Interviewer: The target is thiopurine S-methyltransferase from Xanthomonas euvesicatoria pv. vesicatoria.

Target sequence: MDTNFWLERWQLGHTGFHQQEVLPLLQKHWHALDLPKEARVLVPLCGKTLDMHWLAAQGHRVLGVELSPLAVTQFFDEAGLQPQRHSSAAGEHFIAGPIEIICGDAFALDASALADCTAVYDRAALVALPAELRQHYLQTVYAPLPTHCHGLLITLEYPQAEKAGPPFSVDATHVHALFDSAWQVDQLEHRDILDQEPRFRDEGVTGLSTAVYRLQGR

Starting nanobody, numbered sequentially along the chain: EVQLVESGGGLVQPGGSLTLSCAASGFTFSKYPMAWYRQAPGKKRELVAGIFTSGVAFYMDSVKGRFTISRDNAKNSVYLQMNSLRAEDTAVYYCATGAGGPGSGLFGEEDLGLWGQGTLVTVSS

This is the structural model for those sequences.
């Protein structure tokens, strides 16, 4: 009953960060992590991103975490997959082939659920959180990851005074402040994207950039 | 019927307090995060506070330390306790949910698919 109502509301494409194709920046930079096949990749706040299919096509196992039951249902339905389901304290698990999604709150994750993820792909997750939650997010999502875990982090940058968010501006200074204690941080790309984002321009934002970081856990 | 109904708005003096309530019906309230937005005259709607299903709450800088968001799953309700009110807090306040949407924007305006009708808070001397 609840699921059908939510499906009707979401079918109109009101999906702020969802991309209708695999993110080009993921495809360009992922191999810089130099991961073995079948490395398990954590995708926090994953929505129904097509990027998870691309990661699986690289030979990886994928663990998504997504709060929205609608997003999780649409992900598998649009892929034509019939997931097996089971529950844990962290939420409901949906498993089809190399892809598992925990439908639940990222702040309620059990460290043991993340213990075999040797990579993380963070896009549209860190930037979705207000600054006061980012340390808690790192403690719940990044701290339980194995030593020497690799990550690809994609952020947005804009003058925060011009738009309050969400999504929020997370610049290189913030990335280093959050990660440097436990991670080596290398910026792989920084690119102006304001012309591709009319919603930001229409809100009066004068500059919008995206940045890609490689993260190497110590 | 799926809906969110805000109440508790009104006229209050600067430095005063007010509690907003939002009653939810027609869906499994305990499985969804909740947010408060507000819209001041002539301004865009802005996020005020949010609360996850885990109970983790957060506040935008303009209200931090003054406002408290809470939820009561037994009553299918979310609350916003507003203290030390200022003239700039004058706005229509909306509760919303949508569980971060399929695109994982979480509490972004476009990721919240269900909104209340709003309740007016006026802070005036």
């Amino acid at each position: 009953m609840d699921t059908n109502f939510w499906l009707e509301r979401w079918q109109l494409g009101h999906t702020g960060f969802h991309q209708q194709e695999v993110l080009p920046l993921l495809q360009k930079h992922w191999h810089a992590l130099d991961l073995p096949k079948e490395a398990r990749v954590l995708v926090p706040l994953c929505g129904k991103t097509l990027d998870m299919h691309w990661l699986a096509a690289q030979g990886h196992r994928v663990l998504g975490v997504e709060l929205s039951p609608l997003a999780v249902t649409q992900f598998f339905d649009e892929a034509g997959l019939q997931p097996q389901r089971h529950s844990s304290a962290a939420g409901e698990h949906f498993i089809a082939g190399p892809i598992e999604i925990i439908c639940g709150d990222a702040f309620a994750l059990d460290a043991s659920a993340l213990a075999d993820c040797t990579a993380v792909y963070d896009r549209a997750a860190l930037v979705a959180l207000p600054a006061e939650l980012r340390q808690h997010y790192l403690q719940t999502v990044y701290a339980p990851l194995p030593t020497h875990c690799h990550g690809l982090l994609i952020t947005l940058e804009y003058p925060q005074a011009e738009k309050a968010g969400p999504p929020f501006s997370v610049d290189a200074t913030h990335v280093h402040a959050l990660f440097d204690s436990a991670w080596q941080v290398d910026q792989l790309e920084h690119r102006d994207i304001l012309d591709q984002e009319p919603r930001f321009r229409d809100e009066g934002v004068t500059g919008l950039s995206t940045a890609v970081y490689r993260l190497q856990g110590r | 019927e799926v809906q969110l109904v805000e109440s508790g708005g009104g006229l209050v003096q600067p430095g005063g307090s007010l509690t907003l309530s939002c009653a939810a019906s027609g869906f499994t309230f305990s499985k969804y995060p909740m947010a408060w937005y507000r819209q001041a005259p002539g301004k865009k709607r802005e996020l005020v506070a949010g609360i996850f299903t885990s109970g983790v709450a957060f506040y935008m800088d303009s209200v931090k330390g003054r406002f408290t968001i809470s939820r009561d799953n037994a009553k299918n309700s979310v609350y916003l306790q507003m203290n030390s009110l200022r003239a700039e807090d004058t706005a229509v306040y909306y509760c919303a949910t949508g569980a971060g949407g399929p695109g994982s924007g979480l509490f972004g305006e476009e990721d919240l698919g269900l909104w209340g009708q709003g309740t007016l808070v006026t802070v005036s001397s």

All the structures and binding effects discussed here are computed, and none is measured.

The first design combines F27R, A57K, D111W and L114Y. What do those swaps replace?

Designer: The binder's Phe27 and Leu114 rest against target Trp6. Its Ala57 grazes target Glu132 and Leu133, and its Asp111 grazes target Phe17. The predicted effect is probably negative, so the starting nanobody remains the current lead. The binder shifts, and its Arg27, Trp111 and Tyr114 find no lasting partners. Losing hydrophobic cover around target Trp6 may be the cost, though no swap is isolated.

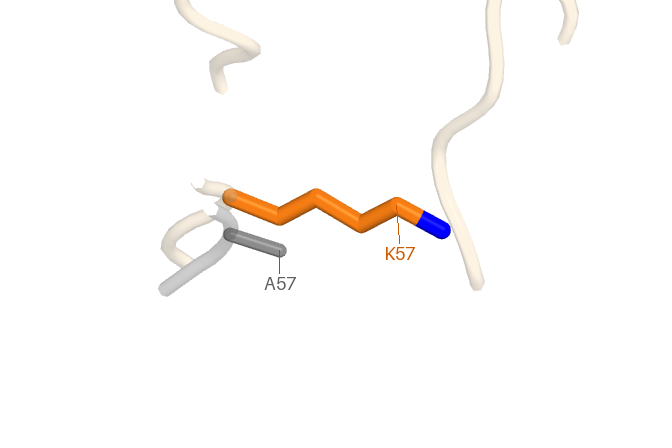
A57K, with the old side chain gray and the new one orange; target residues, blue in other close-ups, are too distant to be drawn. These views use one predicted model apiece and draw its polar contacts as dashes; some don't hold up in repeat predictions, and the text doesn't count them.

Interviewer: What about G105I, in CDR3?

Designer: The glycine only brushes target Ala128. Here the predicted effect is positive, and this design becomes the current lead. Isoleucine nestles among target Phe17, Ala124, Ala128, Pro166 and Pro167. That patch is nonpolar, so a branched hydrocarbon side chain probably buries surface that glycine leaves uncovered.

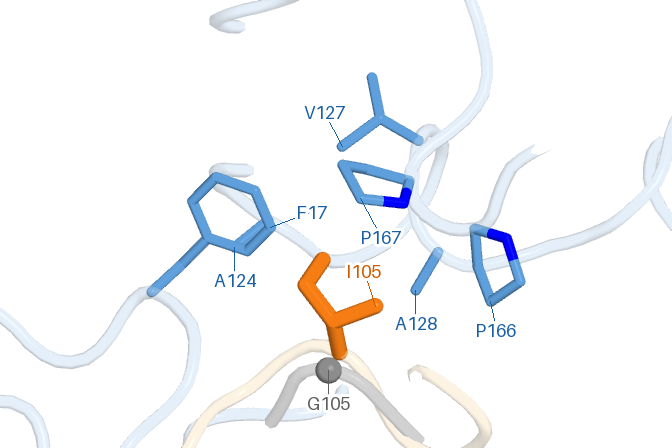
G105I with target Phe17, Ala124, Val127, Ala128, Pro166 and Pro167.

Interviewer: How do T28Y and V56I fare on that background?

Designer: Binder Thr28 has no stable contact, while Val56 lies against target Phe107 and Leu133. The pair has a negative predicted effect. The tyrosine gains no partner, and the isoleucine keeps valine's. The pose moves, and binder Phe58 and Tyr59 lose their contacts with target Glu132. The extra carbon at position 56 might crowd CDR2, but the two swaps cannot be separated.

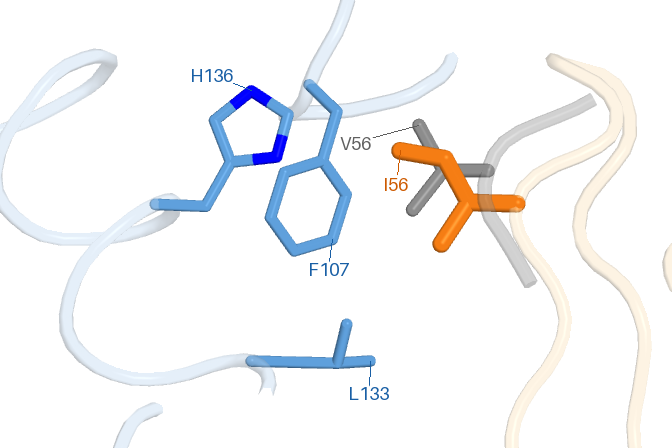
V56I beside target Phe107, Leu133 and His136.

Interviewer: And D111Y alone?

Designer: Binder Asp111 makes only glancing contact with target Gly16. The predicted effect is strongly negative, and the complex can no longer be modelled with confidence. So faint a contact doesn't explain that. Perhaps the small, charged aspartate supports a CDR3 shape that a bulky ring disturbs.

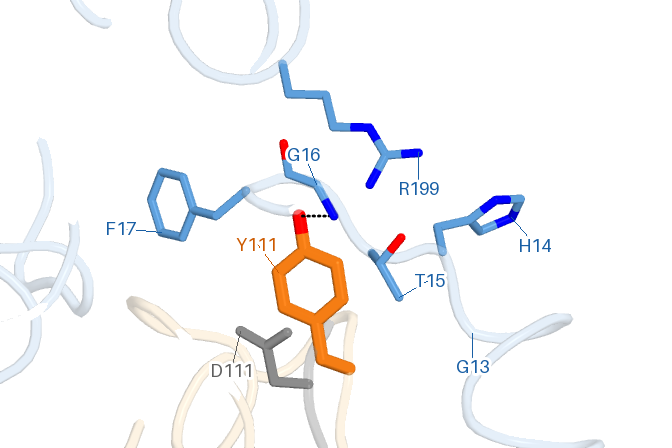
D111Y with target Gly13, His14, Thr15, Gly16, Phe17 and Arg199.

Interviewer: What does S104M do?

Designer: The serine skims target Phe17, Leu45, Arg123, Ala124 and Ala128. The predicted effect is neutral, leaving the current lead in place. Methionine settles against target Ala128 and Pro167, but the binder moves, separating its Ile105 from target Ala124 and its Leu47 from target Pro166. The gains and losses appear to cancel.

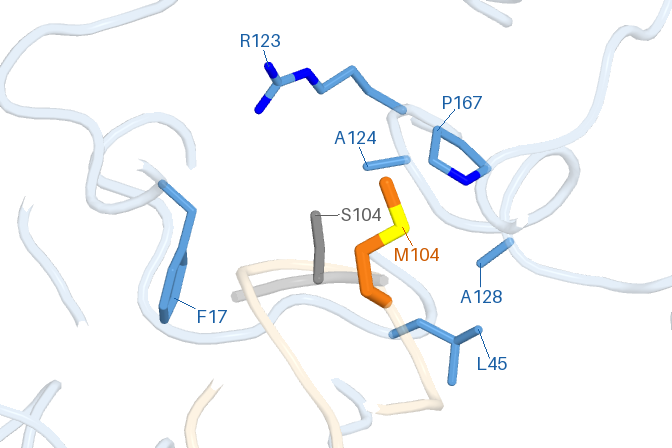
S104M among target Phe17, Leu45, Arg123, Ala124, Ala128 and Pro167.

Interviewer: What happens with F27H and F58L together?

Designer: Binder Phe27 contacts target Trp6, and Phe58 in CDR2 lies across target Pro130, Glu132 and Leu133. A large negative effect is predicted, with no reliable placement of the binder. Histidine is more polar than phenylalanine and leucine lacks its flat face, so either could remove useful packing.

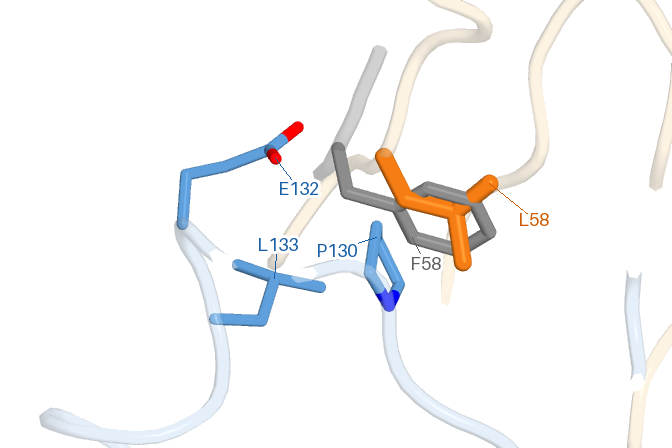
F58L with target Pro130, Glu132 and Leu133.

Interviewer: How about Y32F with L114I?

Designer: The tyrosine sits against target Pro69, and the leucine against target Trp6. This design's predicted effect is negative. In a shifted pose, binder Phe32 keeps target Pro69 and adds Leu70, while binder Ile114 leaves the tryptophan and only grazes target Leu70. The lost tryptophan contact is a plausible cause, although the missing hydroxyl may matter too.

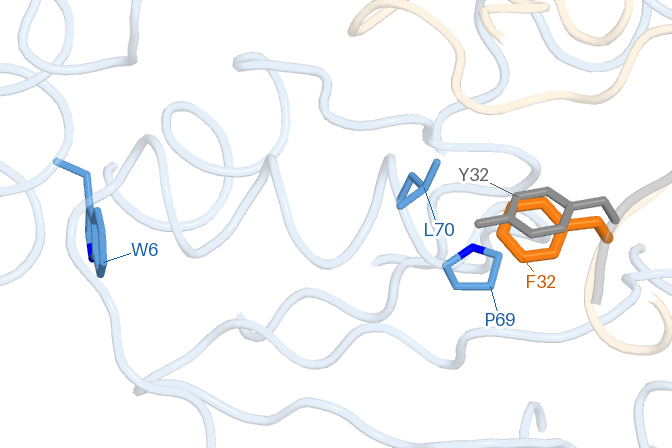
Y32F near target Trp6, Pro69 and Leu70.

Interviewer: The next design has Y59K, G100Y, G101S and S104M. What changes?

Designer: Binder Tyr59 hydrogen-bonds through its backbone to target Glu132. Both glycines brush target Trp10, and the serine sits loosely near target Ala124 and Ala128. Overall, the predicted effect is neutral. The new Tyr100 hydrogen-bonds with target Trp6 and Trp10 and packs against both, while binder Ser101 and Met104 reach target Phe17. Binder Lys59 keeps the backbone bond. However, the pose shifts, binder Lys64 loses its salt bridge to target Glu132, and binder Ile105 loses some packing, which may offset the additions.

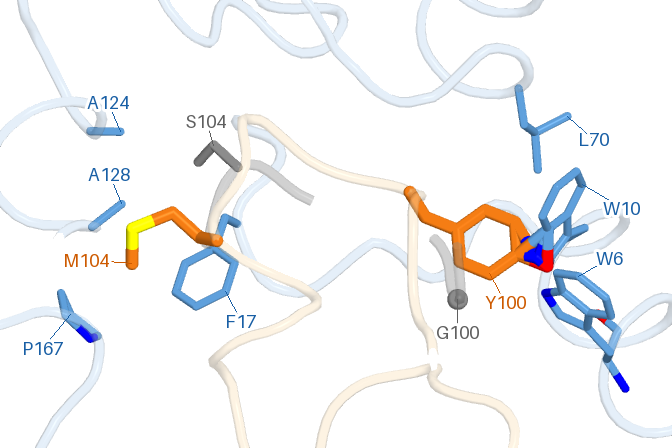
G100Y and S104M, with the old binder laid onto the new pose, near target Trp6, Trp10, Phe17, Leu70, Ala128 and Pro167.

Interviewer: What about L114V by itself?

Designer: Binder Leu114 leans on target Trp6. Shortening it has a negative predicted effect. Valine still touches the tryptophan, but binder Ile105 comes away from target Pro166 and Pro167. Leucine's particular length and branching may let CDR3 reach both sites, which would also fit the designs carrying isoleucine or tyrosine here.

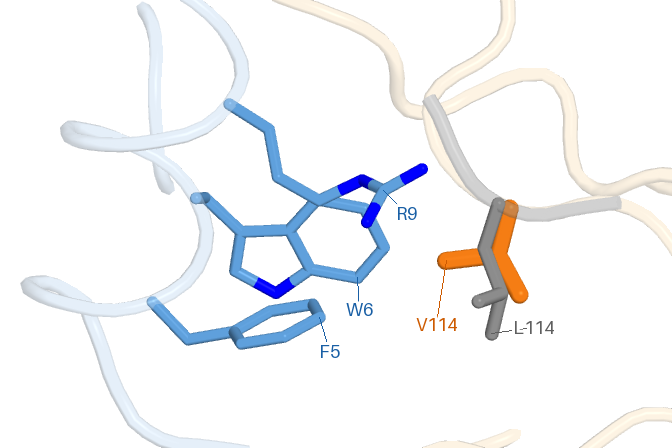
L114V beside target Phe5, Trp6 and Arg9.

Interviewer: And A99L, P102S, I105G and E110D?

Designer: Binder Ala99 has no steady partner, and Pro102 touches target Trp10, Lys48 and Ala71. Binder Ile105 covers the nonpolar patch, while Glu110 forms a salt bridge with target Arg199. The predicted effect comes out negative. With the pose altered, the leucine reaches target Trp6 and Leu70, the serine makes a backbone hydrogen bond with target Lys48, and the aspartate keeps the bridge. Glycine hardly meets the patch, and since isoleucine alone helps there, its removal is the likeliest cost.

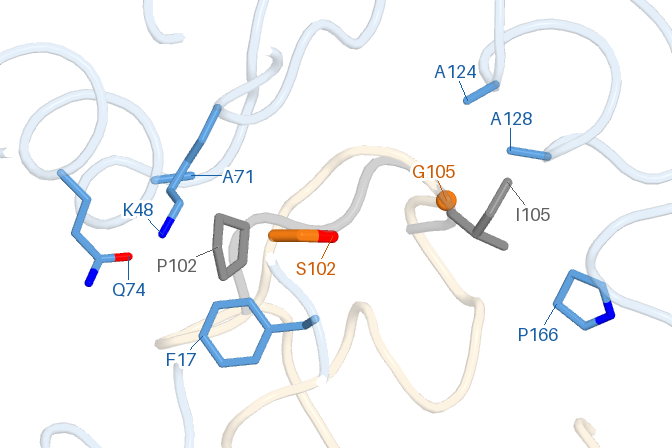
P102S and I105G with target Phe17, Lys48, Ala71, Ala124, Ala128 and Pro166.

Interviewer: How does P102L compare?

Designer: It replaces that same proline against target Trp10, Lys48 and Ala71, and essentially no change is predicted. Leucine retains only the tryptophan. Binder Thr28 and Tyr32 gain hydrogen bonds to target Asp2 and Trp6 respectively, while some packing elsewhere disappears. Proline's rigid ring seems dispensable here.

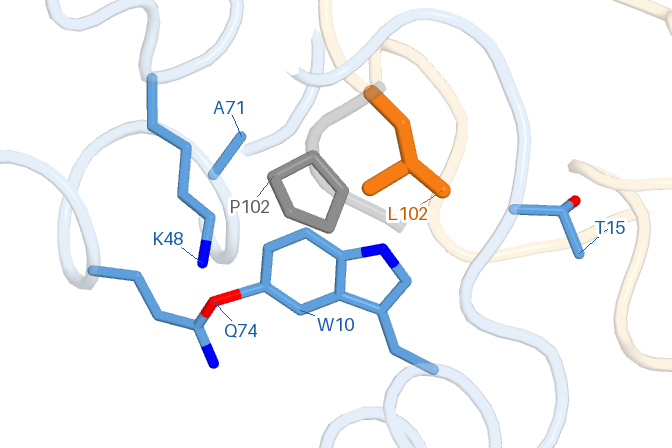
P102L with target Trp10, Thr15, Lys48, Ala71 and Gln74.

Interviewer: What comes of G101S, S104M and E110D?

Designer: Binder Gly101 and Ser104 touch the target only lightly, whereas Glu110 pairs with target Arg199. The predicted effect is again neutral. The new serine just brushes target Trp10, and neither the methionine nor the aspartate holds a contact. That suggests the salt bridge contributes little, as is common for charge pairs exposed to water.

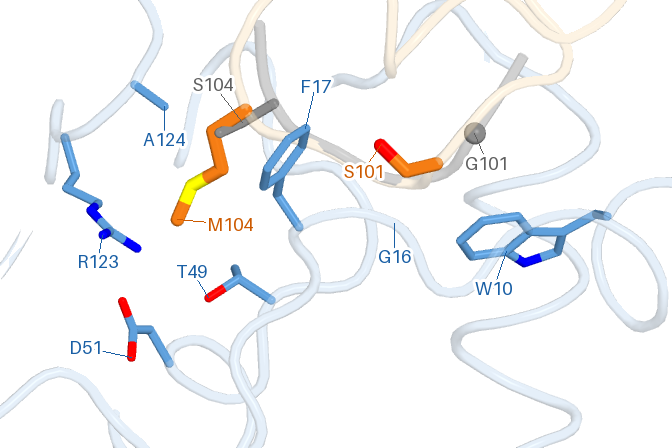
S104M and G101S near target Trp10, Gly16, Phe17, Arg123 and Ala124.

Interviewer: Now take F52M, T97V and L114I.

Designer: Binder Phe52 lies against target Asp105 and Phe107. Target Trp6 is grazed by binder Thr97 and contacted more fully by Leu114. The predicted effect is strongly negative. The pose changes, methionine loses target Phe107, valine meets the tryptophan, and isoleucine moves to target Phe5. Giving up both an aromatic pairing and the leucine could explain it, though their shares are unknown.

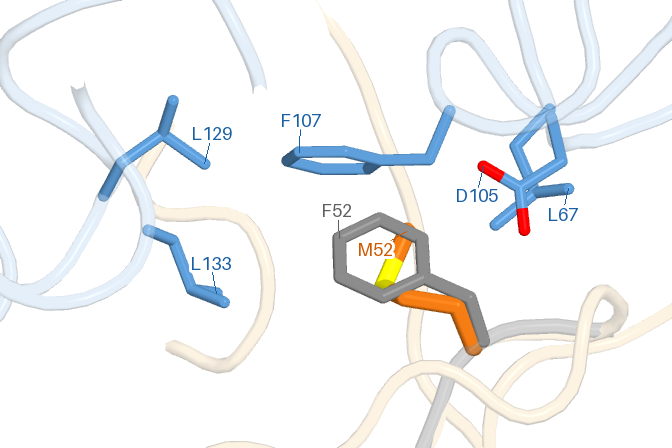
F52M with target Leu67, Asp105, Phe107, Leu129 and Leu133.

Interviewer: What about Y59K, A99L, S104M and I105F?

Designer: In the binder, Tyr59 has its backbone bond to target Glu132, Ala99 lacks a stable contact, Ser104 is loosely engaged, and Ile105 covers the nonpolar patch. Together the swaps have a positive predicted effect, and all four enter the current lead. Phenylalanine rests on target Ala124, Ala128 and Pro167, while the other new residues touch lightly at most. Binder Val56 gains target His136, and binder Lys64 loses its salt bridge. A broad ring may suit the patch, but the contacts don't clearly account for the gain, and no swap can take sole credit.

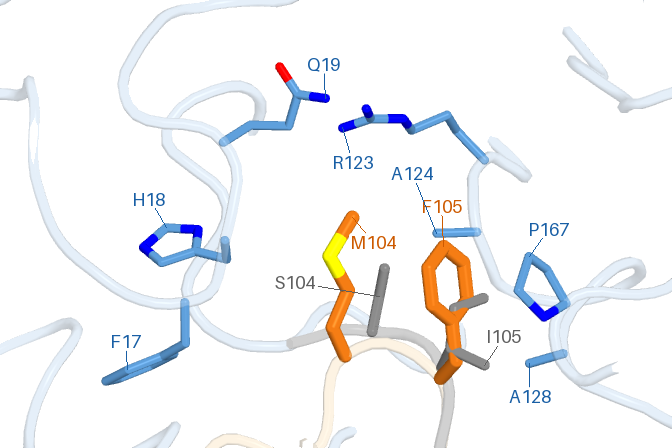
I105F and S104M with target Phe17, His18, Gln19, Arg123, Ala124, Ala128 and Pro167.

Interviewer: From there, what do G100Y, G101S and P102S do?

Designer: Binder Gly100 skims target Leu70, the backbone of binder Gly101 bonds to target Ser68, and the proline brushes target Ser68 and Ala71. The predicted effect is slightly positive, so these three are carried forward. Positions 100 and 101 keep the same contacts. Binder Ser102 fits against target Leu70 and Ala71 and hydrogen-bonds to target Gln74, which may supply the modest benefit.

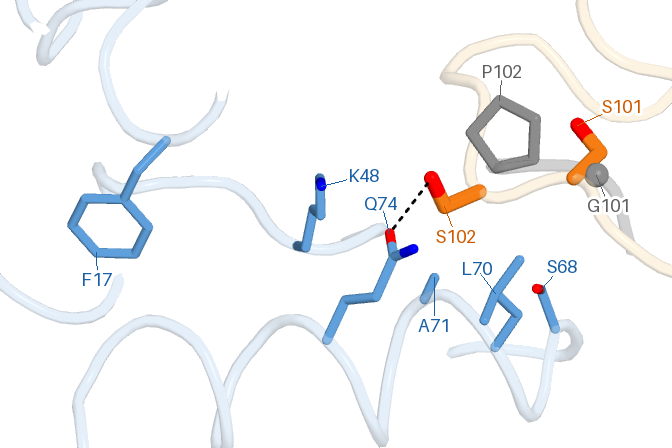
P102S and G101S near target Ser68, Leu70, Ala71 and Gln74.

Interviewer: How does the design with Y32W, F52L and A57I fare?

Designer: The tyrosine contacts target Pro69, the phenylalanine contacts target Asp105 and Phe107, and the alanine just reaches target Glu132 and Leu133. The prediction is a large negative effect, with no trustworthy pose to inspect. Larger residues at 32 and 57 might crowd the interface. As with F52M, losing the ring at 52 is another candidate.

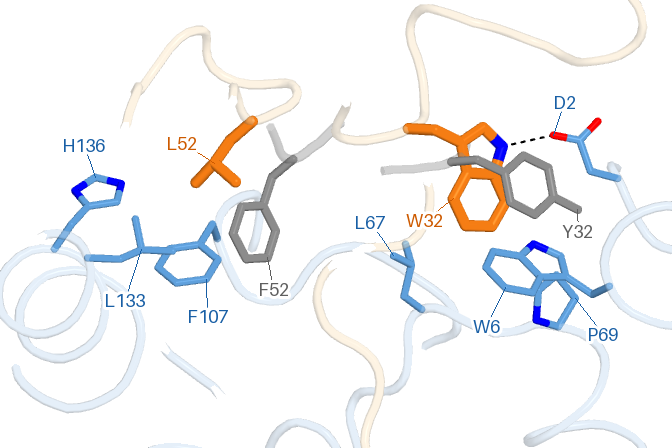
Y32W and F52L with target Trp6, Leu67, Pro69, Phe107 and Leu133.

Interviewer: And K31F, T53V and Y100D?

Designer: The lysine grazes target Leu67, and the tyrosine grazes target Leu70. Binder Thr53 hydrogen-bonds to target Asp105 through both backbone and side chain. The predicted effect is negative. Valine keeps the backbone bond but puts a methyl group where a hydroxyl served the carboxylate, probably a poor trade. The other two new residues make little or no contact, and binder Phe105 and Leu106 lose some packing.

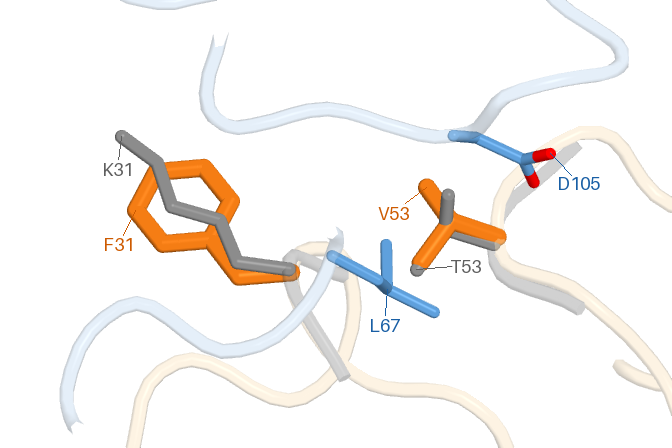
T53V and K31F with target Leu67 and Asp105.

Interviewer: What if K31F comes with G98Q?

Designer: Binder Lys31 has that light touch on target Leu67, and Gly98 has no lasting contact. A slightly positive effect is predicted, and both swaps join the current lead. Each new residue merely skims target Leu67, so any benefit is probably indirect. The pose shifts, bringing binder Phe52 onto target Leu67 and binder Tyr100 onto target His14. Binder Leu99 takes over the backbone bond to target Ser68 from binder Ser101.

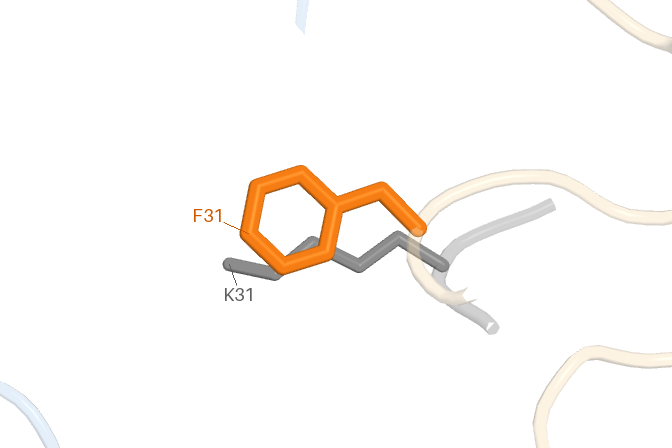
K31F, with no target residue near enough to be drawn.

Interviewer: What happens with Y100G, M104S and L106G?

Designer: In the current lead, the tyrosine lies against target His14, Phe17 and Leu70. The methionine contacts target Ala124, Val127, Leu156 and Pro167, and the leucine contacts target Leu45, Leu67 and Ala128. The predicted effect is strongly negative. The small replacements scarcely reach the target, the pose moves, and binder Phe105 leaves target Pro167. Removing so much nonpolar surface is the likely cause, and the glycines may also loosen the loop.

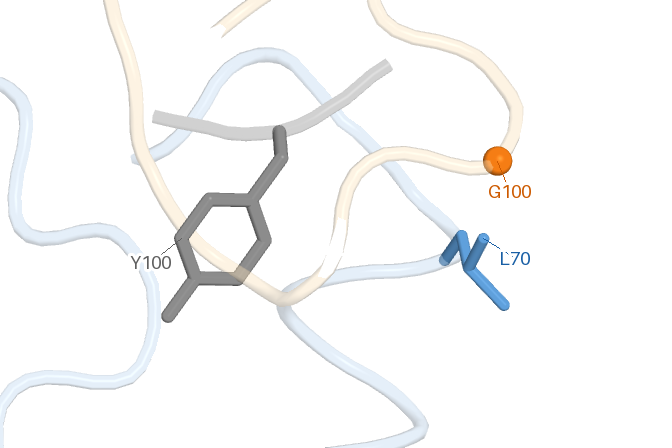
Y100G near target Leu70, with the old binder laid onto the new pose.

Interviewer: Which design is best overall?

Designer: It is the one carrying K31F, Y59K, G98Q, A99L, G100Y, G101S, P102S, S104M and G105F, with position 105 passing through isoleucine on the way. Relative to the start, the predicted effect is strongly positive, and the interface is modelled with confidence.

Final sequence: EVQLVESGGGLVQPGGSLTLSCAASGFTFSFYPMAWYRQAPGKKRELVAGIFTSGVAFKMDSVKGRFTISRDNAKNSVYLQMNSLRAEDTAVYYCATQLYSSGMFLFGEEDLGLWGQGTLVTVSS

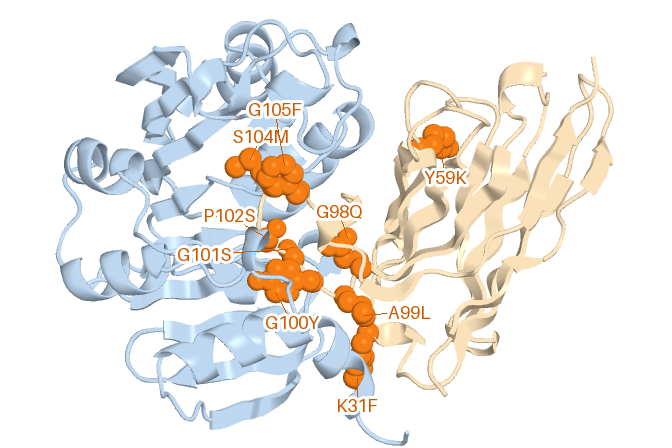
The whole final complex, with the target pale blue, the binder pale orange and side chains that differ from the start as orange spheres.

Interviewer: So what does this target want from a binder?

Designer: The predictions favor substantial hydrophobic side chains in CDR3, facing the surface around target Ala124, Ala128 and Pro167. Binder position 105 is the clearest case: isoleucine helps alone, and phenylalanine works in combination. Binder Tyr100, Met104 and Leu106 appear to matter as a group in the final pose, although S104M alone is neutral earlier.

In CDR2, the predictions favor keeping the aromatic Phe52 and Phe58, with Val56, against the region around target Phe107 and Leu133. They also favor small hydrogen-bonding residues, binder Thr53 and Ser54, beside target Asp105. Against target Trp6, leucine is preferred at binder position 114.

They argue against putting a bulky aromatic in place of binder Asp111, stripping CDR3 of its large side chains, or giving up the CDR2 rings, though the last two lessons rest on combined swaps. New contacts alone are a poor guide to predicted binding, since a shift in pose can undo existing ones.